Client: The target is the flagellar protein FliT from Oxalobacteraceae: MTSQELMTIYENVASLTDQMVGAAQSNNWTLLAKLEEKCSLQVQAIKDNDVPVVLANEQREKKVCVINKILADDRKIRDITEPRMAQLSELMKSSSSQRKLFRAYQLDHRRA

The starting minibinder is: MSEKEEAEAKSLIKVVFSLAQLRFLLAKNFPEMPPDAKEYLEEIIEVMEFFLKFSPDEEIEEMLKKMEEEIAEYEKK

Co-folded model of the target and the binder:
Amino acid sequence: MTSQELMTIYENVASLTDQMVGAAQSNNWTLLAKLEEKCSLQVQAIKDNDVPVVLANEQREKKVCVINKILADDRKIRDITEPRMAQLSELMKSSSSQRKLFRAYQLDHRRA
Amino acid sequence: MSEKEEAEAKSLIKVVFSLAQLRFLLAKNFPEMPPDAKEYLEEIIEVMEFFLKFSPDEEIEEMLKKMEEEIAEYEKK
Repeated sequence: MTSQELMTIYENVASLTDQMVGAAQSNNWTLLAKLEEKCSLQVQAIKDNDVPVVLANEQREKKVCVINKILADDRKIRDITEPRMAQLSELMKSSSSQRKLFRAYQLDHRRA
Repeated sequence: MSEKEEAEAKSLIKVVFSLAQLRFLLAKNFPEMPPDAKEYLEEIIEVMEFFLKFSPDEEIEEMLKKMEEEIAEYEKK
């Protein structure tokens, strides 16, 4: 894989994470999941090319800029999803507590 | 509560897991990248363990195993 092809993969990842921010902001979890799948394929391509590539100073500066964009998008997605995950966690706790109380009641009846 | 909300929670966990792996990959390939990549993965492991406590799921269990393997591989370097 050439250095130019590797840079294209990083740019593809940044494009996907940018779109993921938009999907998260719109509460479009289906689109977010689809974008994540595409992002994972690009990440695998980076993993498969874990060989040192000498980059010109301009390419290296561009790579750092693109990676900082990816990290900023990651932070935005996390900030949007964490409150929703917290809400869902509370609902899961409530549902689990109801099931545990029901099971405890059934066990008492069996011992009688 | 609802099967719909459990599916939503699982979808969100998968997204956050993939982003954590991306962050970890970037840290492995760029020493100047943020040093919190491992800490972020550990936070996601905590979320996944919480989900499994209330909703057993084979896919999430496999993701945990994969993440533990990646952390162990990173620590060898």

What does the site look like?

Consultant: It is largely helical. Binder helix 1 lies along a hydrophobic surface bordered by charged target residues, including E36, D74 and R84. The following loop meets target I67 and L71, helix 2 covers target M92, and helix 3 reaches target K47. All structures and outcomes here are computed, with no experimental confirmation.

Client: Is E8L/K14R/L26W/M33E predicted to bind more poorly than the start, our first baseline?

Consultant: Yes, more poorly. In helix 1, E8 originally hydrogen-bonds to target W29 and pairs with target R84, which leucine cannot do. L26 and loop residue M33 originally touch target L71. This candidate has no reliable modelled placement, so the cause is uncertain.

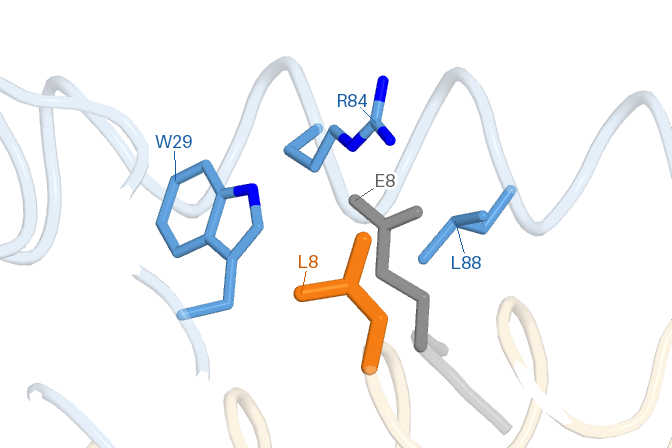
E8L beside target W29, R84 and L88, with the old side chain gray, the new one orange and target residues blue. The close-ups each come from a single predicted structure, whose polar contacts are dashed; the text follows the consensus of the predictions, so the two can differ.

Client: Can L12I/V16L/S18T out-bind the baseline?

Consultant: Yes, it is predicted to, and it becomes the baseline. Within helix 1, I12 keeps leucine's partners, while the longer L16 reaches target R78. T18 retains the hydrogen bond to target E36 and adds packing on target C39 and S40. The extra packing plausibly helps.

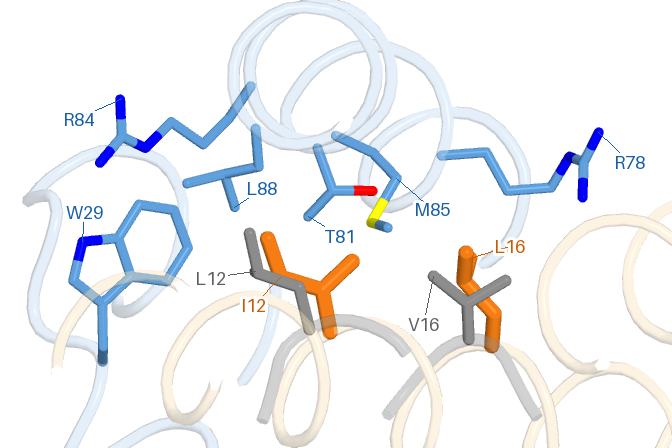
L12I and V16L with target W29, R78, T81 and M85.

Client: Verdict on Q21S/L22Y/F30M?

Consultant: Strongly detrimental, as modelled. In helix 1, S21 loses marginal contacts and Y22 trades target V13 for C39. In the loop, M30 keeps target I67 but loses target Y10 and L55. Tyrosine may be too bulky or polar here, and methionine may cover too little.

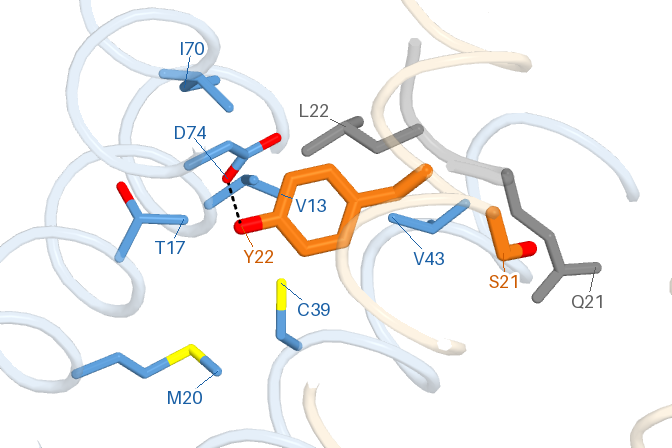
L22Y and Q21S with target V13, C39, V43 and I70.

Client: Is L22I/V47N/F50V/S55K a poorer binder than the baseline?

Consultant: No, it is predicted to be better, and all four substitutions carry forward. I22 keeps target V13 and V43 but leaves I70. In helix 2, N47 still meets target M85, and the smaller V50 retains target M92 and K93. Loop residue K55 has no lasting contact. Binder E46 gains a salt bridge to target K93, but no single change can take credit.

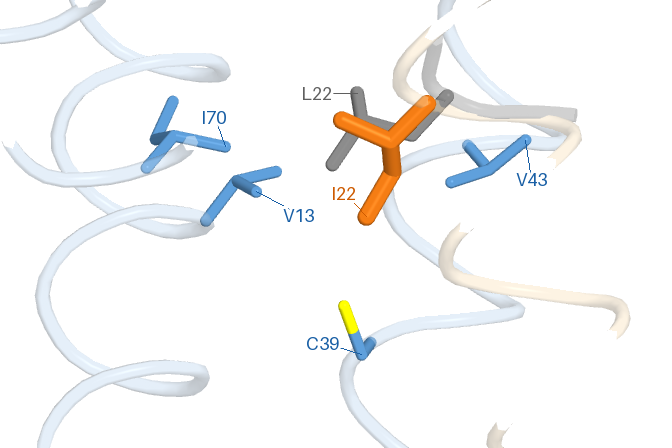
L22I with target V13, V43 and I70.

Client: Can E5D/V15I/R23A/F54M out-bind this baseline?

Consultant: No, its predicted binding falls far short. In helix 1, D5 gains a salt bridge to target R84, but A23 forfeits one to target D74, and I15 loses target M20. In helix 2, M54 loses packing on target R99. These losses probably outweigh the gain.

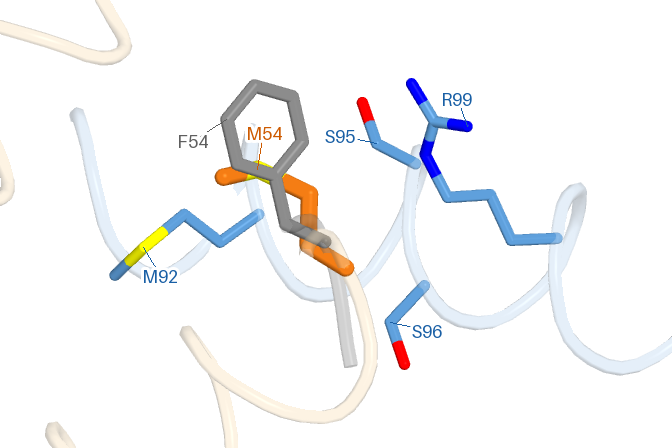
F54M with target M92, S95, S96 and R99.

Client: Verdict on E43I/N47D/F54R?

Consultant: Strongly detrimental in the prediction. Within helix 2, I43 removes a like charge near target E82, but D47 and R54 put charges against target M85 and M92, respectively. Those methionines probably prefer uncharged neighbors.

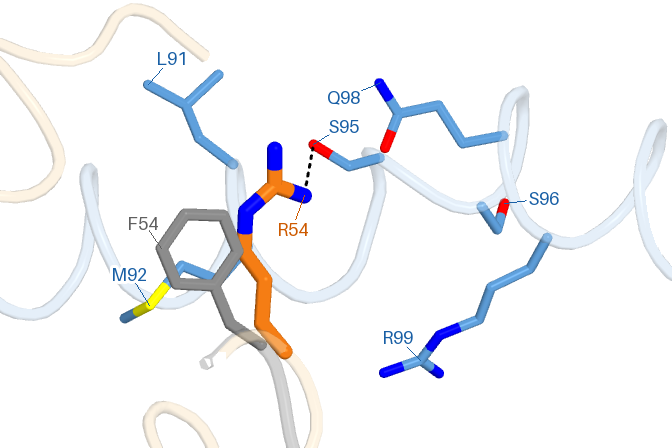
F54R with target M92, S95 and R99.

Client: Is E8D/A20G/I22V a poorer binder?

Consultant: Yes, it is expected to be. The shorter D8 still pairs with target R84 but loses target L88 and the hydrogen bond to target W29. V22 no longer reaches target V43, and glycine at position 20 may loosen helix 1.

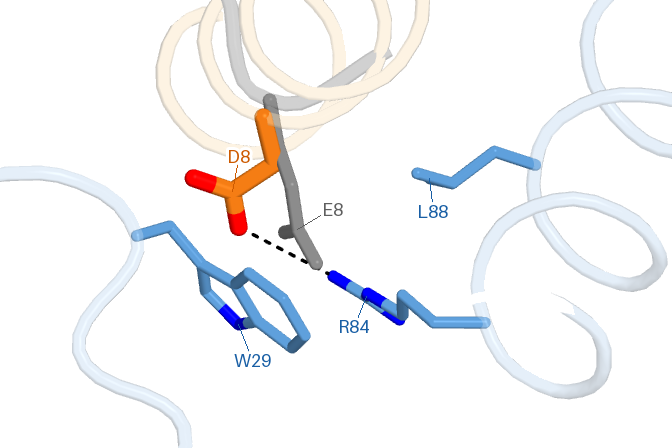
E8D with target W29, R84 and L88.

Client: Can E5Q/K14L/I22L out-bind the baseline?

Consultant: No, it is computed to fall short. Along helix 1, Q5 keeps target L88 and L22 regains target I70, but L14 only grazes target E36. Removing lysine beside that acid may be costly.

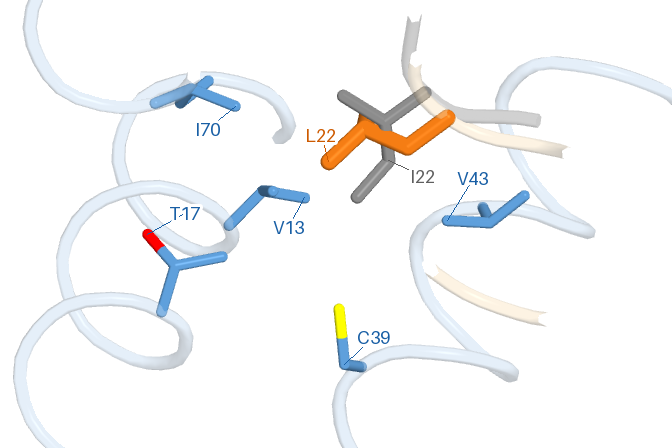
I22L with target V13, V43 and I70.

Client: Verdict on E8N/L25F/F54L/E70M?

Consultant: Predicted to be detrimental. N8 loses the salt bridge to target R84, and M70, in helix 3, loses the one to target K47. L54 retains only target M92. F25, in helix 1, meets the same residues as leucine, apparently offering little compensation.

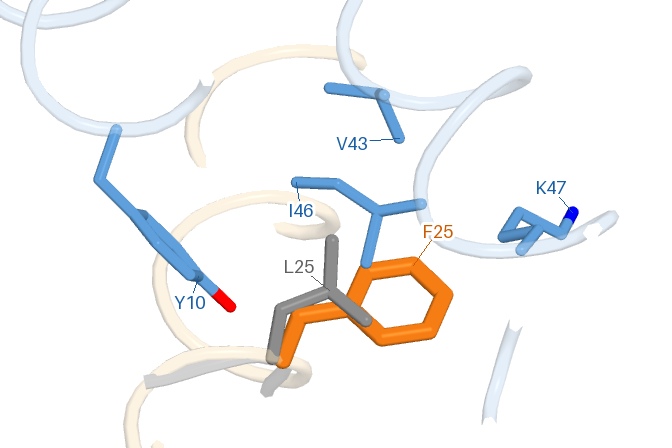
L25F with target V43, I46 and K47.

Client: Is E8P/I22T/E46V a poorer binder?

Consultant: Yes, much poorer by prediction, and its placement is too uncertain to assign contacts. Proline may disrupt helix 1, and threonine adds polarity where I22 meets target valines. The baseline's salt bridges from E8 and helix 2's E46 also become impossible.

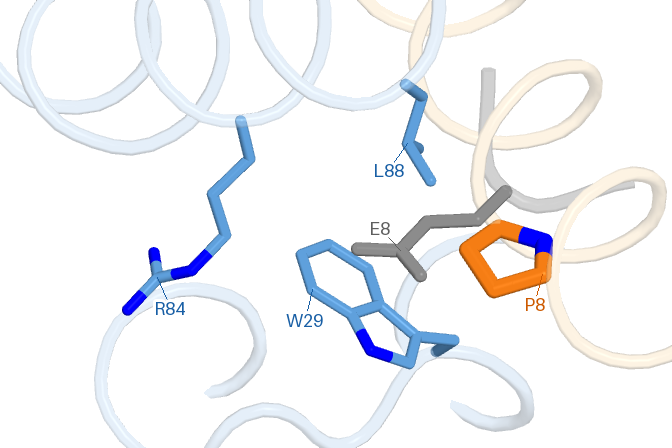
E8P with target W29, R84 and L88.

Client: Can I13F/E43R/E70D out-bind the baseline?

Consultant: No, it is expected to fall far short. R43 gains a salt bridge to target E82, but the shorter D70 loses target K47. F13, in helix 1, still meets target M85. Its bulk might shift the binder, though the contacts don't clearly explain so large a drop.

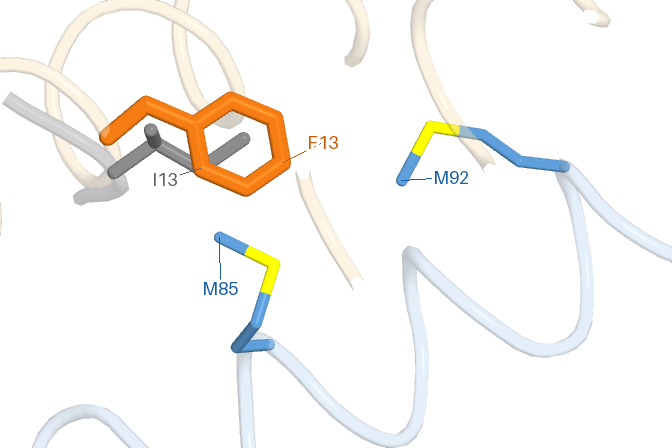
I13F with target M85 and M92.

Client: Verdict on L16V/F30W/F51Y?

Consultant: Strongly detrimental, as computed. V16 gives up target R78, while W30 exchanges target Y10 and K63 for V64. Neighboring loop residues lose contacts too, suggesting that the larger ring fits poorly. Y51, in helix 2, keeps target M92.

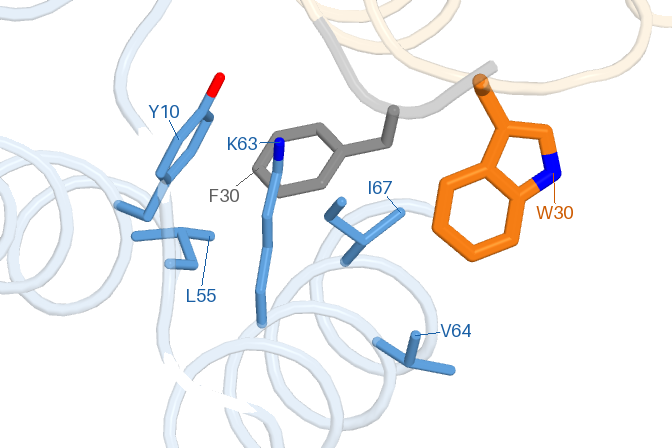
F30W with target Y10, K63, V64 and I67.

Client: Is M1R/V15L/E43M a poorer binder?

Consultant: Yes, the prediction is poorer. L15 adds target I77 and T81, and M43 removes the like charge near target E82. At the binder's N-terminus, however, R1 abandons target L88, L91 and M92. Losing that hydrophobic cover may outweigh the gains.

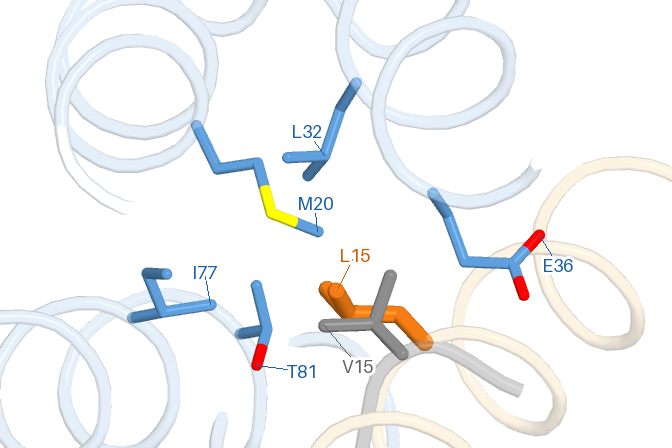
V15L with target M20, L32, I77 and T81.

Client: Can E8Q/E43S/E70Q out-bind the baseline?

Consultant: No, its modelled binding falls short. Q8 replaces the salt bridge to target R84 with a hydrogen bond, Q70 only brushes target K47, and S43 has no stable partner. The lost charge pairs probably matter more than any repulsion relieved.

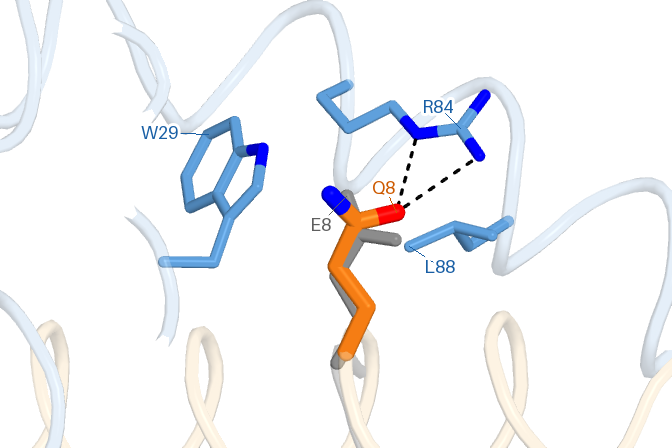
E8Q with target W29, R84 and L88.

Client: Verdict on E5V/T18S/I22F/N47Q?

Consultant: Predicted to be strongly detrimental. F22 adds target Y10 and I70, and V5 adds target L91 and M92, but binder M1 loses its packing. S18 lacks threonine's hydrogen bond to target E36, and Q47 scarcely meets target M85. New contacts may come at the expense of existing ones.

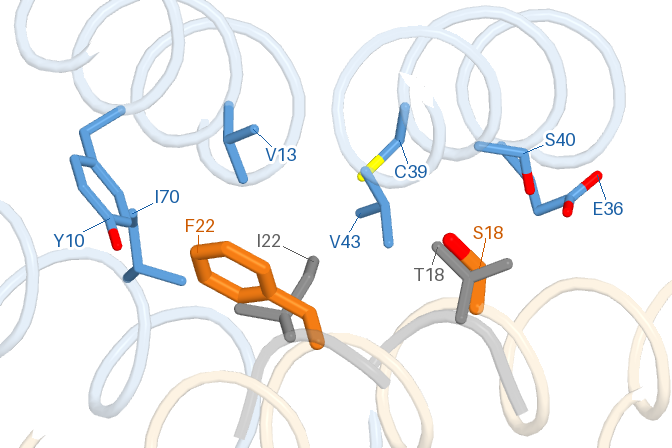
I22F and T18S with target Y10, E36, V43 and I70.

Client: Is S11T/L25I/K53A a poorer binder?

Consultant: No, this candidate is predicted to bind better and becomes the baseline. In helix 1, T11 settles against target L32 and A33, where serine makes little contact, and I25 trades target V43 for Y10. In helix 2, A53 meets target F102 and drops a backbone hydrogen bond to target S96. Better nonpolar packing may explain the joint gain.

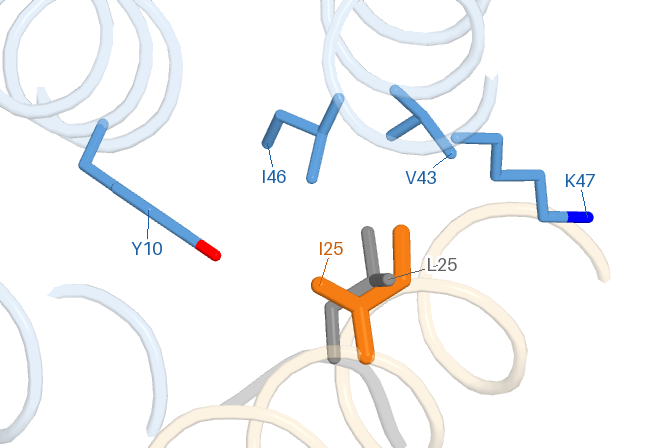
L25I with target Y10, V43, I46 and K47.

Client: Can D36K/M48I/F54V out-bind this baseline?

Consultant: No, it is predicted to fall far short. Positions 36, in the loop, and 48, in helix 2, lack persistent target contacts before and after. V54 keeps target M92 but loses packing and a backbone hydrogen bond with target Q98, so valine may be too small.

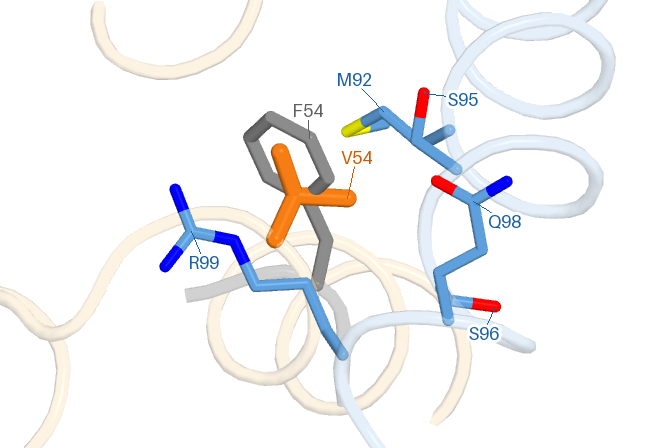
F54V with target M92 and Q98.

Client: Which design is best overall?

Consultant: The one carrying S11T/L12I/V16L/S18T/L22I/L25I/V47N/F50V/K53A/S55K. Its predicted binding is far better than the start's, and its interface is modelled with confidence.

Its sequence is: MSEKEEAEAKTIIKVLFTLAQIRFILAKNFPEMPPDAKEYLEEIIENMEVFLAFKPDEEIEEMLKKMEEEIAEYEKK

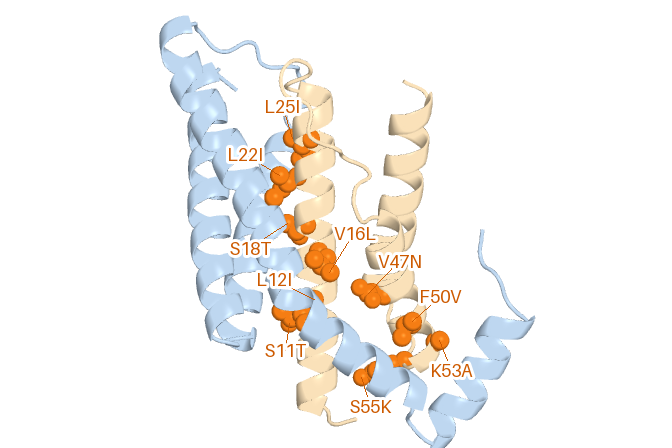
The final complex, with the target pale blue, the binder pale orange and side chains that differ from the start as orange spheres.

Client: What does this target want from a binder?

Consultant: Substitutions come in groups here, so each preference is an inference. Along binder helix 1, the predictions favor aliphatic side chains at 12, 13, 15, 16, 19, 22, 25 and 26, with threonines at 11 and 18. They also favor binder M1 over target L88, L91 and M92, F30 against target Y10 and I67, and F51 and F54 on target M92, with uncharged N47 and small V50 and A53 nearby. Around this packing, they favor charge pairs: binder E8 with target R84, binder K14 with target E36, binder R23 with target D74, and binder E70 with target K47.

They disfavor candidates that replace binder E8, F30, F54 or E70, put aromatic rings at 13 or 22, or bring charge against the target's methionines.